The target is Cmr5, a small helical subunit of the type III-B CRISPR effector complex. Its binding site is a mostly helical surface where hydrophobic and charged side chains mix, bordered by a short loop and the N-terminus.

Target sequence: MKNLDKLCAKYGYEFAEKVSQAFNSDAKKAESLLTKALGVLQEQGLYAFALFCESRGSAESNGAKKITEITTKLLNELNLISNTNNTDLLEEIRKDNGLASRLEDLILAIQMLEKSLIYARYHAKALSKSS

Starting minibinder, 68 residues: QYFRLSQAQYDELLDKVAARVEALEANGGNDPEQRQLLRYLFDFLERNAPYMSPAAVRRYEELLRRFQ

The predicted pose of the binder on its target:
Amino acid sequence: MKNLDKLCAKYGYEFAEKVSQAFNSDAKKAESLLTKALGVLQEQGLYAFALFCESRGSAESNGAKKITEITTKLLNELNLISNTNNTDLLEEIRKDNGLASRLEDLILAIQMLEKSLIYARYHAKALSKSS
Amino acid sequence: QYFRLSQAQYDELLDKVAARVEALEANGGNDPEQRQLLRYLFDFLERNAPYMSPAAVRRYEELLRRFQ
């Protein structure tokens, strides 16, 4: 098993960096979207989080796509979802024997993603102070 | 308000955590991979204790004591 704390730090940095880039290096907008997504994860769980990201329109769409991409990478590196070229995160959660039906794996996914997003908010806040 | 499980799901999670604690004890407590995973599961249970039955909370507390 990989070092989980190190993975949370790695993906937290990647969330902040890539989401900021999707907002043309506007770290304040990245922090805002990451905060909303984290709130959905914490209040409603993993599937709602994934659906929230898929539902973002216009100004937030590119940032939310990065959140989905990086979430998929994190969960795949943990061997919690299947690694395919066309990974559909919503399907990987809801399918038969998917993440939503594997309770221990689901809780690990939520905990790892939450910690990563918390780090991402701190990174994005630090980036916005530099500007 | 945080994401919640049903009481049956909290009991199922506690069953899985109990099995991992037992396996850790059988391995002399020196399995860093199991300890790392258990730490994440115990962090979740700690935050969810207000939503668990008193019996589930007592079970969580006993498992935590054995883990530490």

All structures and outcomes here come from comparing computed models of the complex, not from measurement. Each variant is built on the working design, the best so far, and judged against it.

What do E33H and Y40E do in the binder's second helix? Glu33 hydrogen-bonds to the backbone of target Met1. Tyr40 lies against target Leu4, Cys8, Leu108, Gln111, Met112 and Lys115, and hydrogen-bonds to Asp5.

Result: The variant ranks worse. His33 makes no lasting contact. Glu40 forms a salt bridge with target Lys115, but covers much less surface and sits near the negative Asp5. Lost packing and charge repulsion probably outweigh the new bridge, though E33H may contribute.

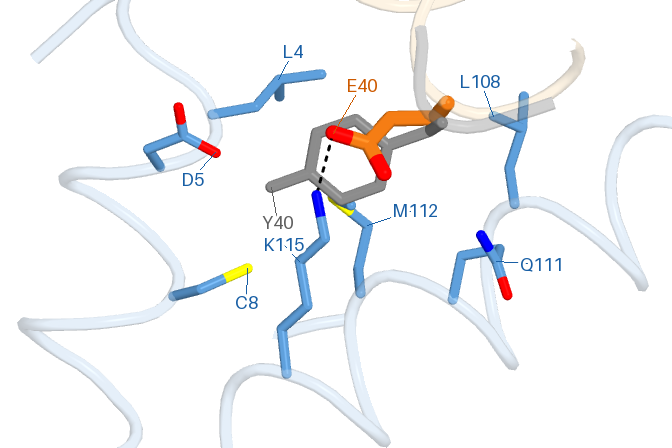
Y40E beside target Leu4, Asp5, Met112 and Lys115, with the old side chain gray, the new one orange and target residues blue. In every panel, a dashed line is a polar contact in that particular model; a bond that most other predictions lack is treated as absent in the text.

How do Q1F and F3T affect the binder's N-terminal loop? Gln1 grazes target Gln42 and Glu43. Phe3 pairs its backbone with theirs and rests against target Gln44, Gly45 and Ile110.

Result: The modelled interaction gets much weaker. Phe1 leans on target Glu43, but Thr3 holds neither the packing nor the backbone hydrogen bonds. The ring at position 3 may be what seats this loop.

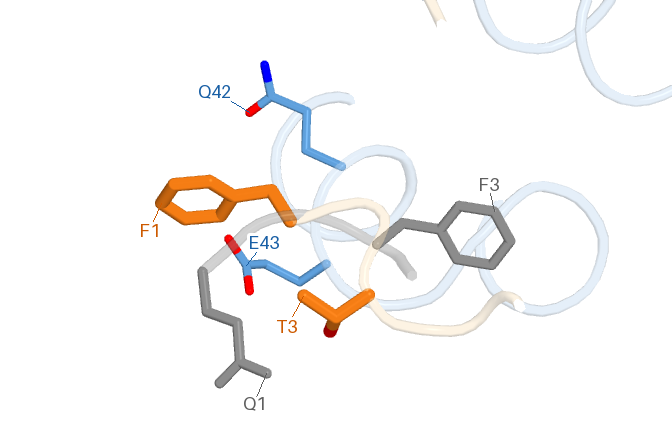
F3T and Q1F near target Gln42 and Glu43, with the old binder laid onto the new pose.

What follows from L37A and L41Y in the second helix? Leu37 touches target Leu108, while Leu41 meets target Glu104 and Ile107.

Result: This pair ranks better, and both replacements enter the working design. Ala37 only brushes target Leu4. Tyr41 keeps the leucine's partners, adds target Leu108 and hydrogen-bonds to the backbone of Glu104. The smaller alanine plausibly makes room for a ring that offers both packing and a polar tip.

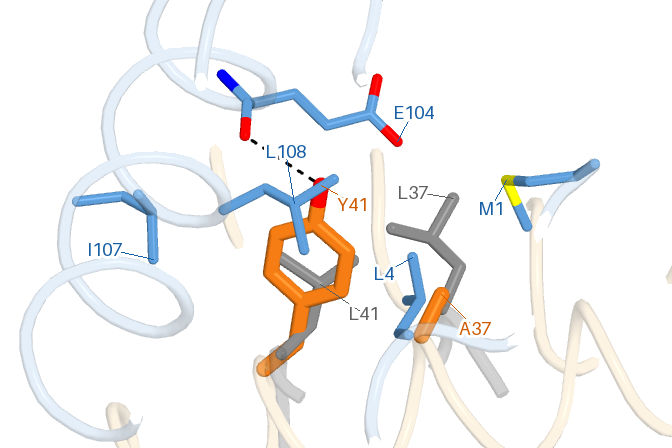
L41Y and L37A with target Leu4, Glu104, Ile107 and Leu108.

How does the binder fare with K16N and D43N? Lys16, in the first helix, lies against target Glu104, and Asp43, in the second, just reaches target Gln111.

Result: It ranks worse. Each asparagine keeps much the same contact as its predecessor, so the contacts do not explain the drop. Removing a positive charge beside target Glu104 is one possible cause.

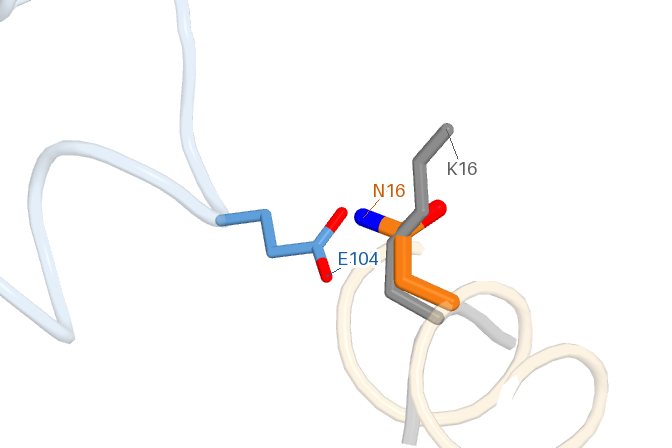
K16N next to target Glu104.

What happens when the first helix takes L13F and R20Y? Leu13 touches target Ile107, and Arg20 forms a salt bridge with target Glu104.

Result: The variant ranks far worse. Phe13 spreads across target Leu103, Glu104 and Ile107, while binder Leu5 loses its contact with that isoleucine. Tyr20 hydrogen-bonds to target Glu104 but cannot balance its charge. Crowding and the missing salt bridge could both matter.

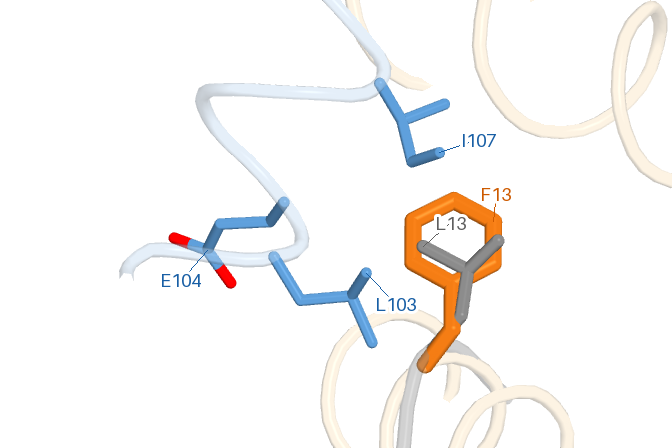
L13F with target Leu103, Glu104 and Ile107.

What is the effect of E12S and R47H? Glu12, in the first helix, rests on target Leu103. Arg47, in the second, hydrogen-bonds to target Gln111 and pairs with the charge of Glu114.

Result: A much weaker modelled interaction follows. Neither Ser12 nor His47 stays in touch with the target, and the binder's loop loses some contacts at Phe3 and Leu5. Both new side chains are probably too short to reach the old partners, and histidine is mostly uncharged.

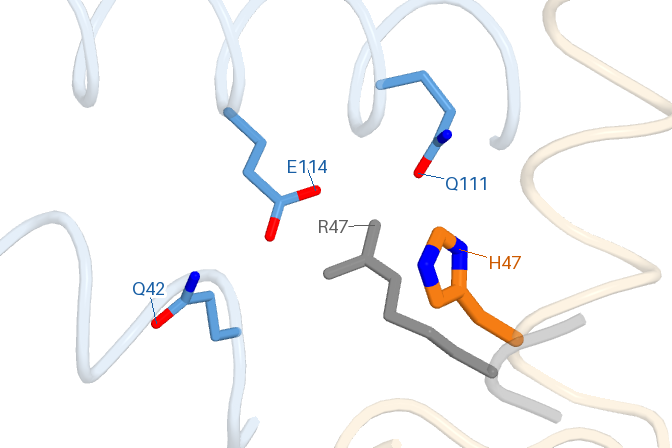
R47H with target Gln42, Gln111 and Glu114.

What if K16N comes with Y40T? Lys16 contacts target Glu104, while Tyr40 spans the surface from target Leu4 and Asp5 to Met112 and Lys115.

Result: This combination ranks far worse. Asn16 gains a hydrogen bond to target Glu104, but Thr40 touches only target Leu108 and Gln111, and binder Phe3 loses its backbone pairing. The drop exceeds that of the earlier K16N variant, which casts suspicion on threonine, a small, branched residue poorly suited to helices.

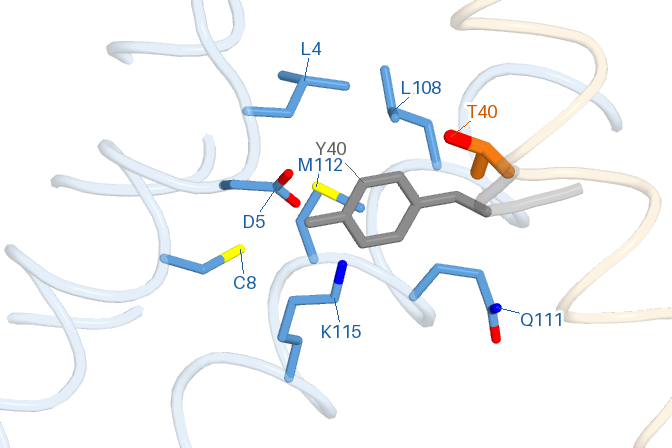
Y40T among target Leu4, Asp5, Leu108, Gln111 and Met112.

Where do F3L and Y41F leave the design? Phe3 sits along target Gln42 to Gly45 and against Ile110. Tyr41 covers target Glu104, Ile107 and Leu108, with a hydrogen bond to the Glu104 backbone.

Result: The modelled interaction gets weaker. Leu3 merely skims target Gly45, Ile107 and Ile110, without backbone pairing. Phe41 retains the packing but has no hydroxyl for the hydrogen bond. Either loss could account for the decline.

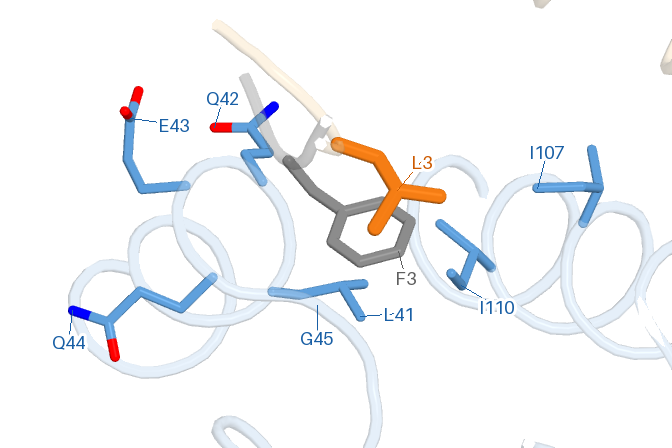
F3L with target Leu41 through Gly45, Ile107 and Ile110.

What do Q9M and R20E bring to the first helix? Gln9 lies against target Leu103, and Arg20 pairs with target Glu104.

Result: The variant ranks far worse, and its placement on the target is too uncertain to assign contacts. Putting a negative charge opposite target Glu104 is a likely cause, although the part played by Met9 cannot be separated.

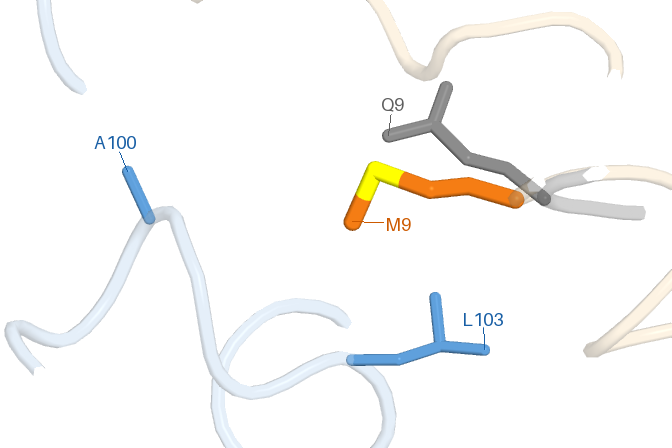
Q9M near target Ala100 and Leu103.

How does the interface respond to F3W and E12F? Phe3 pairs with the backbone of target Gln42 and Glu43 and nestles by Gly45 and Ile110. Glu12 touches target Leu103.

Result: The modelled interaction weakens sharply. Trp3 reaches target Ile107 but gives up the bond to Glu43, and binder Leu5 loses that isoleucine. Phe12 still meets target Leu103. The bulkier tryptophan may shift the loop, though these modest changes only partly explain so large a fall.

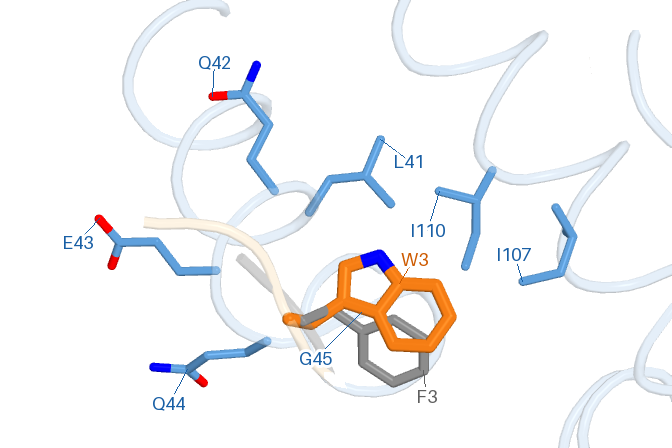
F3W beside target Gln42, Glu43, Gly45, Ile107 and Ile110.

What comes of Y2P and Y40L? Tyr2, in the binder's loop, touches target Gln42. Tyr40 has its broad footprint, including target Leu4, Gln111 and Met112, and its hydrogen bond to Asp5.

Result: The variant ranks better and becomes the working design. Pro2 grazes target Glu43. Leu40 keeps just target Gln111 and Met112, with a backbone hydrogen bond to the former. Binder Arg39 loses its salt bridge to target Asp5, and Phe3 its bond to target Gln42. These losses leave the gain unexplained. Perhaps leucine suits the helix, or proline restrains the loop.

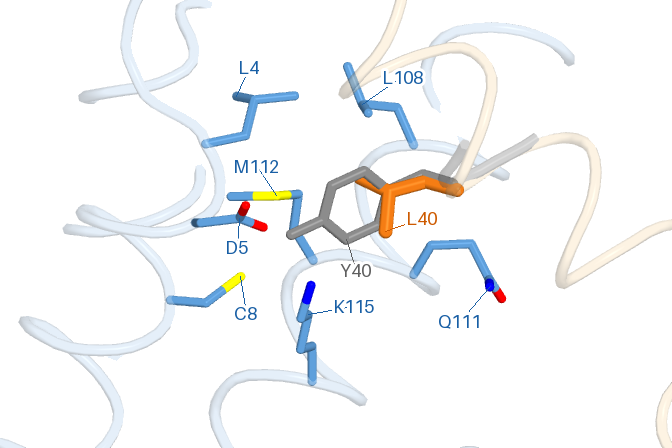
Y40L among target Leu4, Asp5, Gln111, Met112 and Lys115.

How do E33L and N48H play out in the second helix? Glu33 now only brushes target Met1 and Lys2, and Asn48 has no regular partner on the target.

Result: The modelled interaction gets stronger, and both replacements are carried forward. Leu33 settles against target Lys2 and Leu4, His48 stays off the interface, and binder Phe3 regains its backbone bond to target Gln42. The added hydrophobic contact may help, but an indirect effect of His48 is also possible.

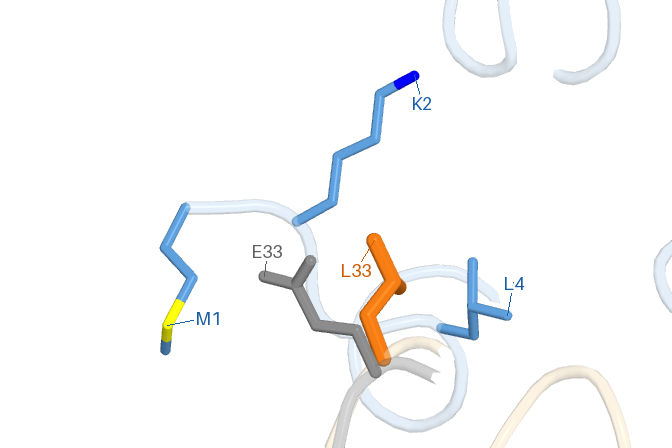
E33L with target Met1, Lys2 and Leu4.

What happens with F3N and Y41N? Phe3 lies along target Gln42 to Gly45 and against Ile110, and Tyr41 lies over target Glu104, Ile107 and Leu108.

Result: This variant ranks far worse, with no reliable bound arrangement to inspect. Small polar amides probably cannot stand in for rings that cover hydrophobic surface.

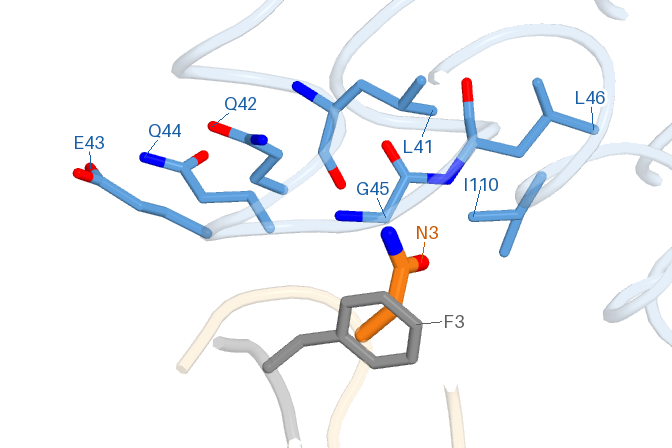
F3N near target Leu41 through Leu46 and Ile110, with the variant laid onto the earlier design's pose.

And what of F3H with R47H? Phe3 has the same seat along target Gln42 to Gly45 and Ile110, while Arg47 forms a salt bridge with target Glu114.

Result: The design ranks worse. His3 stays by target Gln44 and Gly45 and bonds to the backbones of Gln42 and Gln44, but loses Glu43 and Ile110. His47 again finds no lasting partner. The polar ring seems only a partial substitute for phenylalanine, and the lost salt bridge may add to the cost.

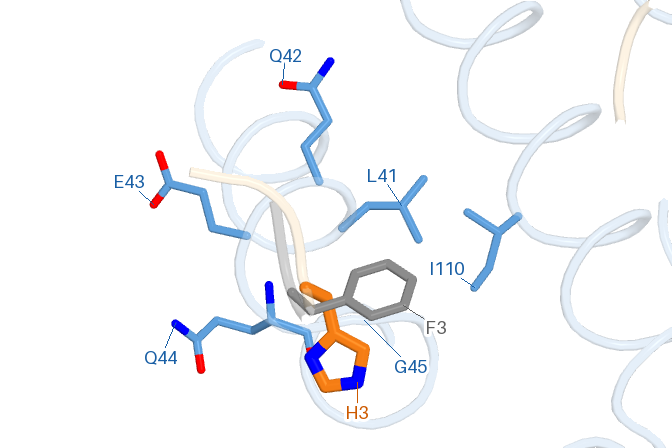
F3H with target Leu41 through Gly45 and Ile110.

What is the outcome of L33E and Y60M? Leu33 contacts target Lys2 and Leu4, whereas Tyr60, in the binder's third helix, makes no consistent contact with the target.

Result: The ranking is essentially unchanged, and the working design stays as it is. Glu33 only skims the target's N-terminus, and Met60 remains outside the interface. Unless Met60 masks a loss, leucine at position 33 matters less than its contacts suggest.

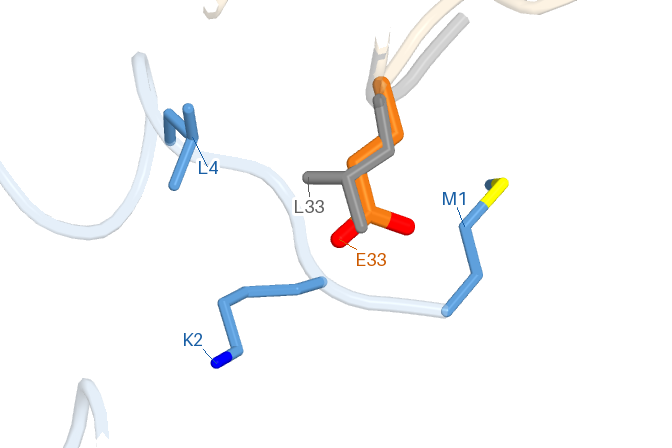
L33E with target Met1, Lys2 and Leu4.

How do L13F and K16R act together in the first helix? Leu13 meets target Ile107, and Lys16 rests against target Glu104.

Result: The modelled interaction gets weaker. Arg16 preserves the charge and the contact. Phe13 again extends over target Leu103, Glu104 and Ile107, and binder Leu5 this time loses target Leu103. Both variants with Phe13 disturb Leu5, which suggests that the ring crowds this area.

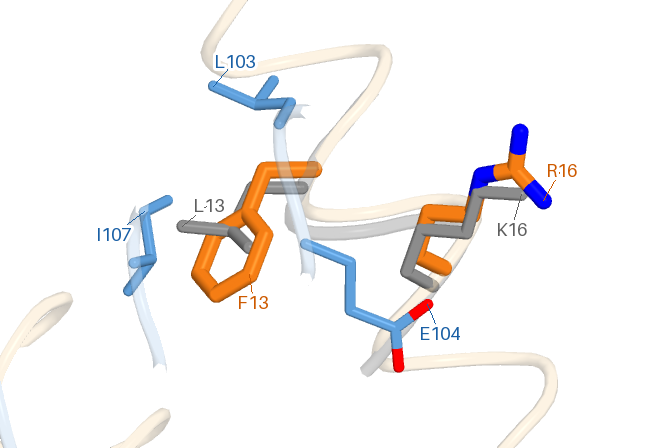
L13F and K16R with target Leu103, Glu104 and Ile107.

The best design overall carries Y2P, E33L, L37A, Y40L, L41Y and N48H. It ranks far better than the start, and its interface is predicted with confidence.

Final sequence: QPFRLSQAQYDELLDKVAARVEALEANGGNDPLQRQALRLYFDFLERHAPYMSPAAVRRYEELLRRFQ

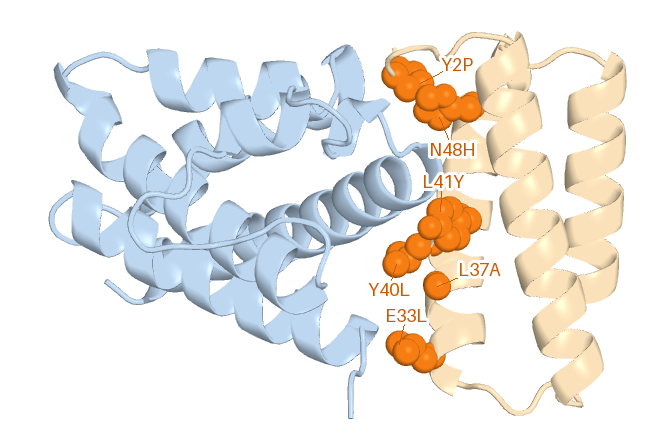
The whole final complex, with the target pale blue, the binder pale orange and side chains that differ from the start as orange spheres.

The predictions favor a binder that covers the hydrophobic stretch of Cmr5 formed by Leu103, Ile107, Leu108, Ile110 and Met112, and complements the acidic residues beside it. In the binder's loop they favor phenylalanine at position 3, combining ring packing with backbone pairing to target Gln42 and Glu43. In the second helix they favor tyrosine at 41, for its ring and hydroxyl, alongside a small Ala37, with leucine at 40 in the company of Pro2. Binder Phe44 also covers target Ile107 and Gln111, though no variant tests it, and position 33 appears tolerant. Long, positive side chains suit binder positions 16 and 20, facing target Glu104, and position 47, facing target Glu114.

Because the replacements come in pairs, each single preference is an inference. On that footing, the predictions argue against removing or reversing those positive charges, placing glutamate or threonine at binder position 40, exchanging Phe3 or Tyr41, and adding bulky rings at 12 or 13.